Designing a minibinder against the phage-like element PBSX protein xkdN

The target is phage-like element PBSX protein xkdN from Monoglobus pectinilyticus, possibly a single domain of it.

Target sequence: MGTLKGFLNPKKVENIKFVVSNRFVDDDGNPLEWELRALSAKESELLQTDCMIKKASSRRGVSSLDLDAALYTKKMMAKCVVKPDLNEIDIQDAYGVSCAEDVLGNMLTSGEYTALSNKLLDVNGFNEIFEDEVKEAKN

Starting binder: SRVARLLPRVFRRVARQVIRRIARGQEDDLTDRGLVRLSARVIREEVRRATGDPDIQEELERALLNQLGMIVFALIAKLPQILAVRRELAAQ

Here is the predicted structure of the unmutated complex.
């Protein structure tokens, strides 16, 4: 019974603080910390469904494997950024976009975007496996 | 669960194939759609290797394909690092 209780009352996953770029500073000139989170398994599944492209080899078929990976990436990253709040109209207007998932592309340099992507990979638990394969390729 | 054991193997194998193609200068196929297709193919192969039961294969395939977006996100996030490694090796 104590084992089941532990599964019913898990510790809450805390957001991760991360400085994406020194270009975003507070009133004292100190770099602002972003807040990042992982997607739940349910959120990831629903997002993937939202990003599926129908593709027919005979014009009417459906392929569940036809994922719009670029769209998934943009939306996934936007959902994982808790602070700044990319859903705010003011930030969308400041960067000339009309939805949350388009903010980061206009806000960040390509190097900054890559750094955020890699941090979000780490937050979601996938970074270590890929780093091992990069090392094997250099050998 | 079987999914939890298989997912790291799928990810490792997809990453290895991407890295090898870039190292060989064969990255023309590594468009976003190419990465999706490669990842899906590896999932099916690993499912077939894990079990011969067609009902279990179908369940595992579907469960692993639900992680396809995260796998491809990881590959896209790491592409600049992989390309930098190839350029370093070519400069020697």
């Amino acid at each position: 019974m104590g084992t089941l209780k532990g599964f019913l009352n898990p510790k809450k996953v805390e957001n991760i603080k991360f400085v994406v770029s020194n270009r975003f500073v507070d009133d004292d000139g100190n770099p602002l910390e972003w807040e990042l989170r992982a997607l739940s398994a349910k959120e990831s599944e629903l997002l993937q469904t939202d990003c599926m492209i129908k593709k027919a080899s005979s014009r009417r078929g459906v392929s569940s494997l036809d994922l719009d990976a670029a769209l998934y990436t943009k939306k996934m990253m936007a959902k994982c950024v808790v602070k700044p709040d990319l859903n705010e109209i003011d930030i969308q207007d400041a960067y000339g976009v009309s939805c949350a998932e388009d903010v980061l592309g206009n806000m960040l340099t390509s190097g900054e975007y890559t750094a955020l992507s890699n941090k979000l990979l780490d937050v979601n638990g996938f970074n270590e496996i890929f780093e091992d394969e990069v090392k094997e390729a250099k050998n | 669960s079987r999914v939890a054991r298989l997912l790291p193997r799928v990810f490792r194998r997809v990453a290895r194939q991407v890295i090898r193609r870039i190292a060989r200068g064969q990255e023309d196929d590594l468009t976003d759609r190419g990465l999706v297709r490669l990842s899906a193919r590896v999932i099916r192969e690993e499912v077939r290797r894990a079990t011969g039961d067609p009902d279990i294969q179908e369940e595992l395939e579907r469960a692993l394909l639900n992680q396809l977006g995260m796998i491809v996100f990881a590959l896209i996030a790491k592409l600049p690092q992989i390309l930098a490694v190839r350029r370093e090796l070519a400069a020697q």

All structures and changes in binding described here were computed, not measured.

Trial 1 made R33S+V72K+A74L in the starting binder, and predicted affinity was far lower. Binder R33 had formed a salt bridge with target D66, while V72 and A74 on helix 3 had rested against target A69 and L121. The new complex could not be modelled reliably, so the cause was unclear, and the starting design stayed.

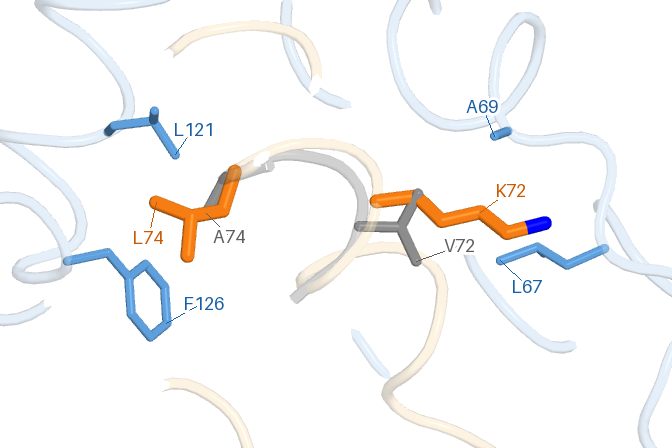
Binder A74L and V72K near target A69 and L121, with old side chains gray, new ones orange and target residues blue. Each close-up shows one of several predicted models, with close polar atoms joined by dashes; the text goes by what most predictions agree on, which may be fewer bonds.

Trial 2, R37Q+M70W+V85Q, ranked higher and became the best design so far. On helix 3, the tryptophan kept methionine's packing against target M76, N124 and F126 and added a hydrogen bond to target S44, plausibly because its ring offers both a broad surface and a donor. On helix 2, Q37 removed a positive charge near target K55 and hydrogen-bonded to the backbone of target L65. Either could have helped, while Q85 only grazed the target.

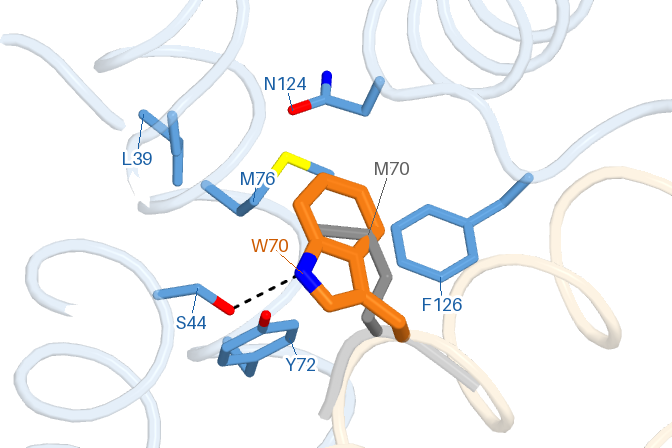
M70W among target S44, M76, N124 and F126.

Trial 3 tested S39A+W70M+K78F+Q81E, which was predicted to be damaging and was dropped. Methionine at 70 lost the bond to target S44. On helix 3, K78 had hydrogen-bonded to target N118 and N127 and paired with target E131; phenylalanine offered only greasy packing, apparently too little compensation. Binder A39 and E81 made no lasting contact.

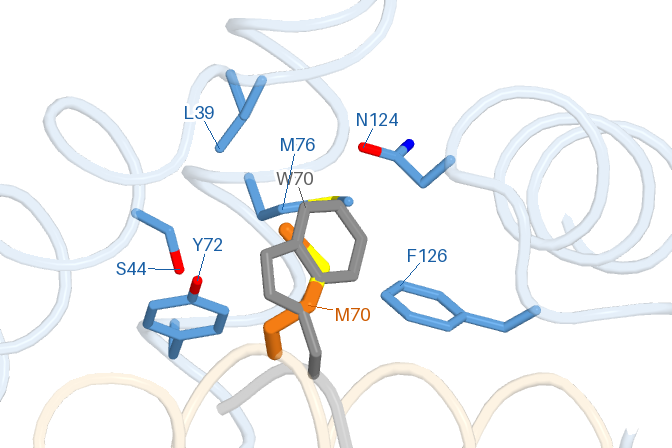
W70M beside target L39, S44, M76 and F126.

With L7V+V72I+F73M in trial 4, predicted affinity fell sharply. Binder F73 on helix 3 had nestled among target T73, M76, M77, S117 and L121. Methionine lost target T73, and nearby binder A77 lost its hold on target S117 and N118. A rigid ring may fill this pocket better than a flexible chain, though the other changes could have contributed.

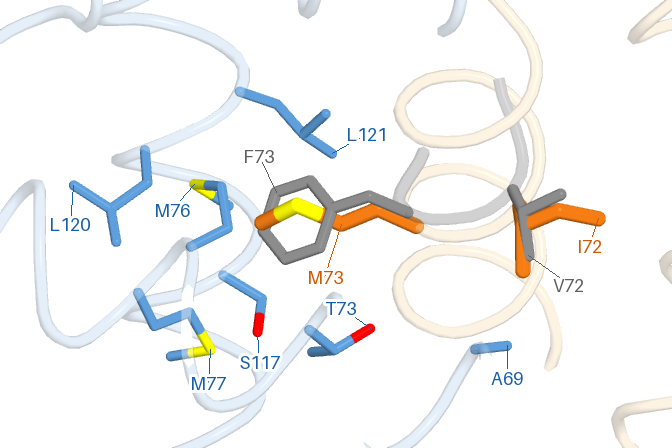
F73M and V72I with target A69, T73, M76, M77 and L121.

Trial 5, P8W+I19H+Q67I, ranked much lower. On helix 1, the large W8 made less contact with target I129 than proline had, and H19 gave up isoleucine's packing on target V134 and A137. Binder R12 also lost its salt bridge to target E133, suggesting that this helix sat less snugly.

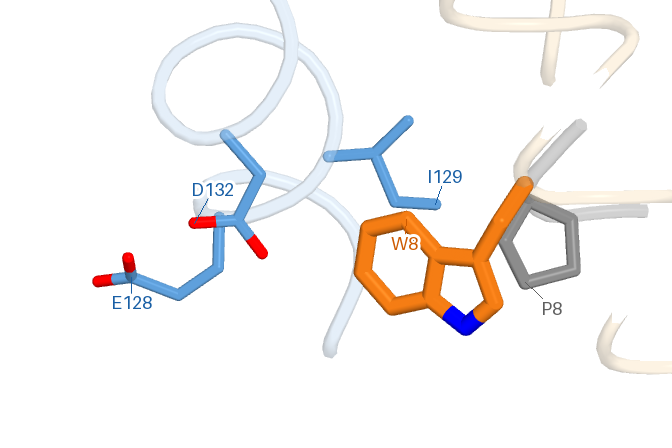
P8W next to target E128, I129 and D132.

In trial 6, P8L+R12N+R44T+N66S lowered predicted affinity. Leucine at 8 preserved the contact with target I129, but neutral N12 could not form a salt bridge with target E133, and the shorter S66 lost the hydrogen bond to target E45. The bridge from binder K78 to target E131 vanished too, so lost polar pairings were a likely cost.

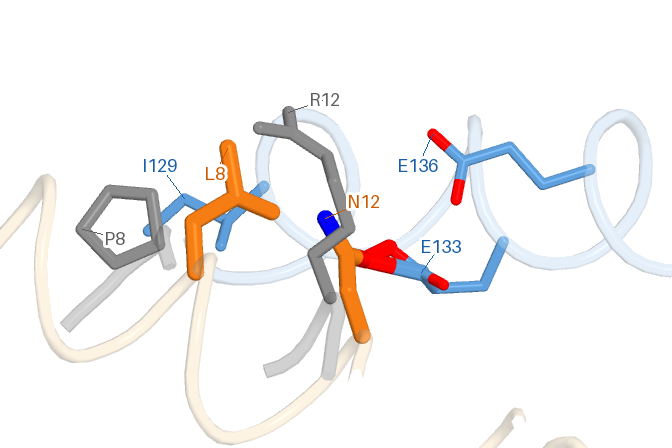
R12N and P8L facing target I129 and E133.

Trial 7 introduced R44Y+L65M+K78V and was predicted to be severely damaging. Valine, short and nonpolar, made none of lysine's bonds to target N118, N127 and E131. Binder M65 kept its backbone hydrogen bond to target Q48 but stopped packing against the target's own L65. Both losses probably mattered more than position 44, which had hardly reached the target.

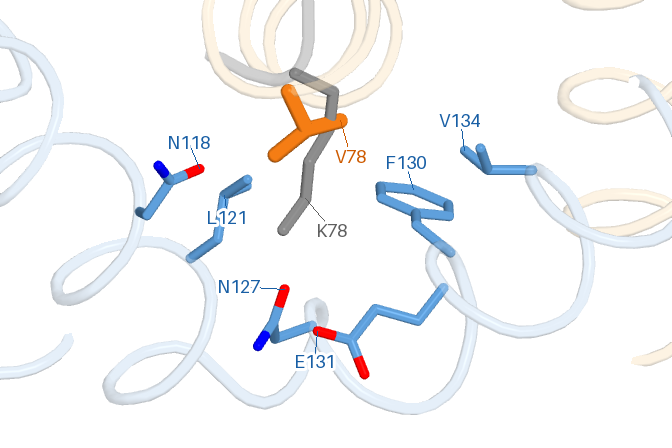
K78V with target N118, N127, F130 and E131.

P8V+A15S+R44Q+K78E ranked far lower in trial 8. Glutamate at 78 lost the same polar bonds and put a negative charge near target E131, where repulsion would be expected. On helix 1, V8 only brushed target I129, and S15 kept target F130 but lost E133.

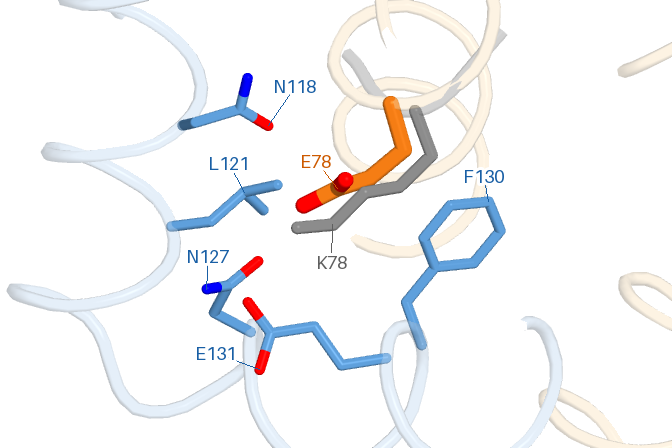
K78E near target N118, N127, F130 and E131.

Trial 9 combined A15N+F73N+A74L, and predicted affinity was much lower. Asparagine at 73 hydrogen-bonded to target T73 but abandoned the ring's packing, probably leaving the largely hydrophobic pocket underfilled. Binder N15 barely reached target F130, while L74 touched target L121 as alanine had.

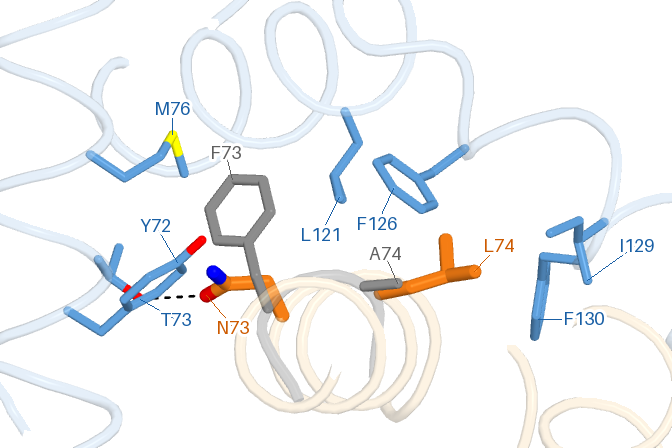
F73N and A74L by target T73, M76 and L121.

Trial 10, N66R+W70L+K78F, ranked below the best design so far. Arginine at 66 turned a hydrogen bond with target E45 into a salt bridge. However, L70 lost target S44, M76 and N124, and F78 again traded polar bonds for packing. Those losses seemed to outweigh the new charge pair.

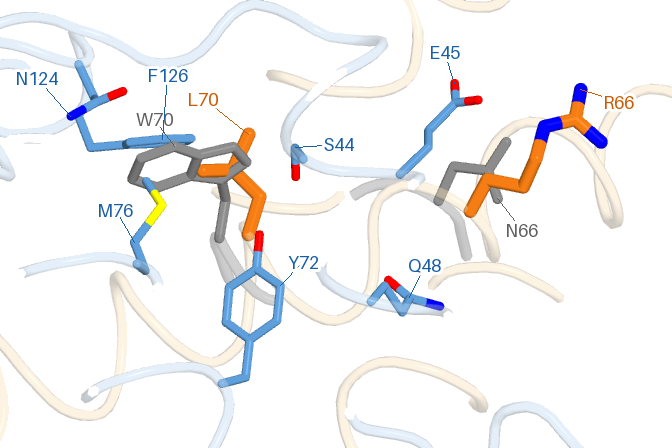
W70L and N66R with target S44, E45, M76 and F126.

For trial 11, W70M+A77Q+K78F+Q85L, predicted affinity was lower. Binder Q77 hydrogen-bonded to target S117 and L85 settled against target K138, but the bonds made by W70 and K78 were gone. Since K78F always came with a replacement of W70, their costs could not be separated.

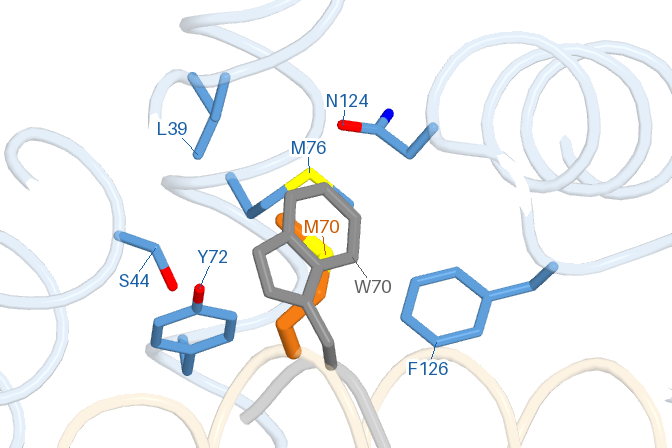
W70M near target L39, S44, M76 and F126.

Trial 12 made D32A+N66R+G69M and ranked far lower. On helix 3, M69 kept glycine's backbone bond to target Q48 and added packing on target Q48, L67, A69 and Y72. Binder R66 bridged to target E45, while A32 loosened the contact with target A69. These contacts did not readily explain the drop; perhaps a side chain at 69 crowded a close approach.

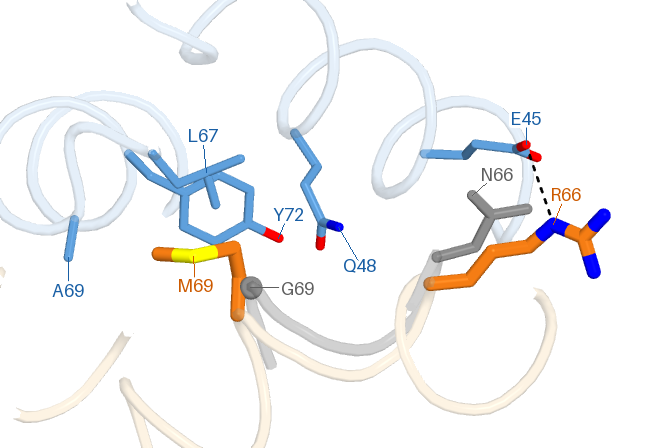
G69M and N66R among target E45, Q48, L67, A69 and Y72.

G69H+W70F+K78H+Q92W, in trial 13, was predicted to be highly damaging. No trustworthy complex emerged, so any explanation is tentative. The changes put bulk where glycine had approached target Q48, removed tryptophan's donor to target S44, and shortened the side chain that had reached target E131.

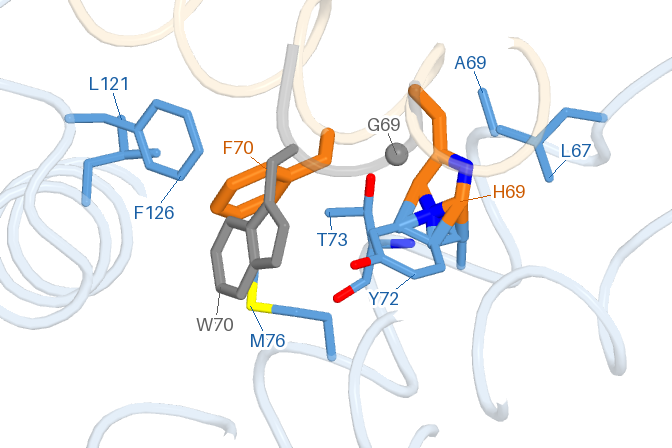
W70F and G69H with target L67, Y72, M76 and F126.

In trial 14, Q37P+F73R+L75E+Q81F ranked far lower. Here too the binder's placement was uncertain. Charged residues replaced F73 in its pocket and L75 against target F130, and burying charge is usually costly. Proline may also have disrupted helix 2.

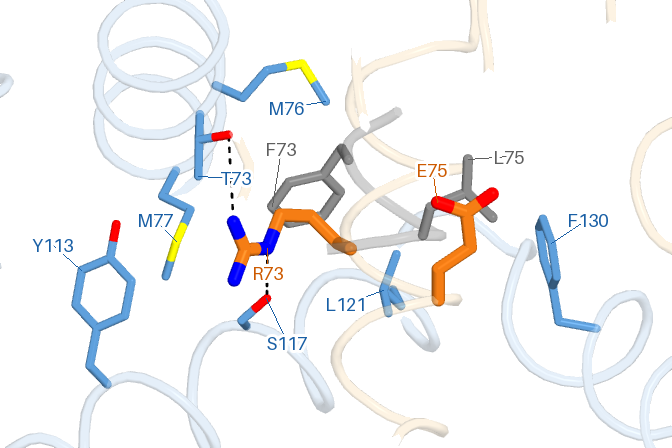
F73R and L75E near target M76, M77, L121 and F130.

Trial 15 tested F73Y+Q81I+Q85L+L89M; predicted affinity was higher, and it became the best design so far. Tyrosine kept phenylalanine's packing and added hydrogen bonds to the side chain and backbone of target S117, so its hydroxyl appeared to suit the pocket's polar edge. Near the end of helix 3, L85 packed on target A137 and K138, which may also have helped, while I81 and M89 made only glancing contact.

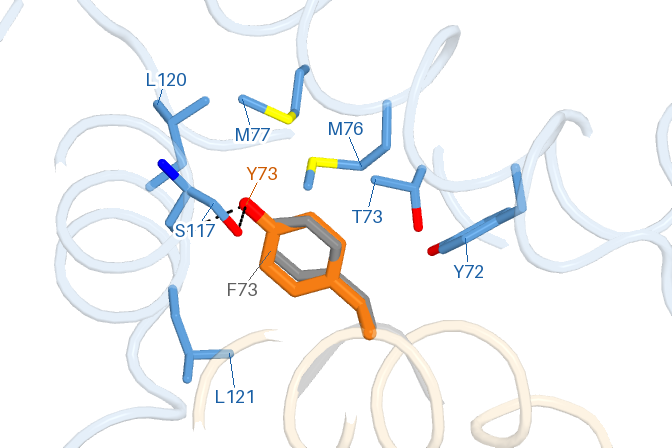
F73Y among target T73, M76, M77, S117 and L121.

Trial 16, L65Y+L75K+I82N, was predicted to be very damaging. The old helix 3 side chains had met target L65, F130 (lightly) and V134, respectively. The new ones could not be placed with confidence, but bulkier or more polar residues may have upset those contacts or the binder's own fold.

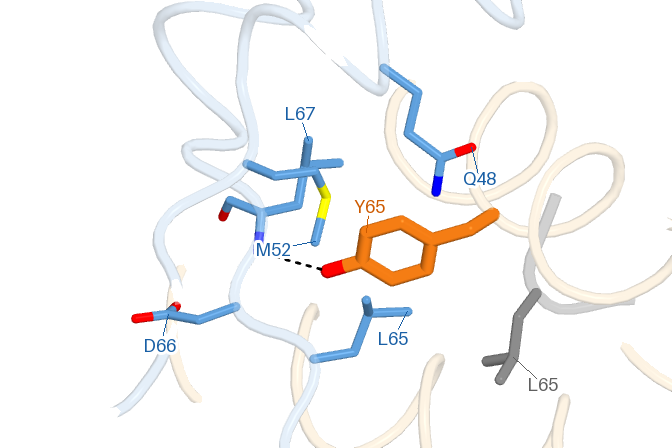
Binder L65Y beside target Q48, M52, L65 and L67.

The best design overall came from trial 15. It carried R37Q+M70W+F73Y+Q81I+V85L+L89M relative to the start, ranked far higher than the start, and had a confidently predicted interface.

Final binder: SRVARLLPRVFRRVARQVIRRIARGQEDDLTDRGLVQLSARVIREEVRRATGDPDIQEELERALLNQLGWIVYALIAKLPIILALRREMAAQ

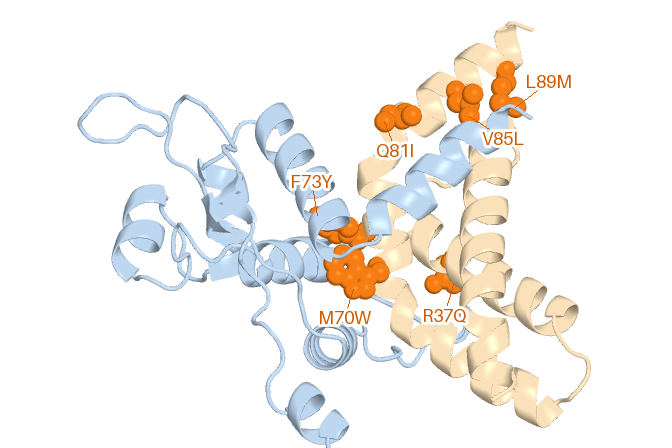
The final complex, with the target pale blue, the binder pale orange and side chains that differ from the start as orange spheres.

Although every trial bundled several changes, the predictions favor a binder anchored by helix 3. They favor aromatic rings that also hydrogen-bond: tryptophan at 70 for target S44, M76 and F126, and tyrosine at 73 for the pocket lined by target M76, M77, S117 and L121. Position 78 appears to need a long, positive side chain to reach target N118, N127 and E131, and position 69 a glycine beside target Q48.

Around that core, the predictions favor hydrophobic binder residues at 11, 19, 65, 82 and 85, alanine at 15, arginines at 12 and 16 facing target E133, and a neutral glutamine at 37 near target K55. They argue against bulk at 69, smaller side chains at 70, non-aromatic ones at 73, charge at 75 and any of the tested replacements for lysine at 78.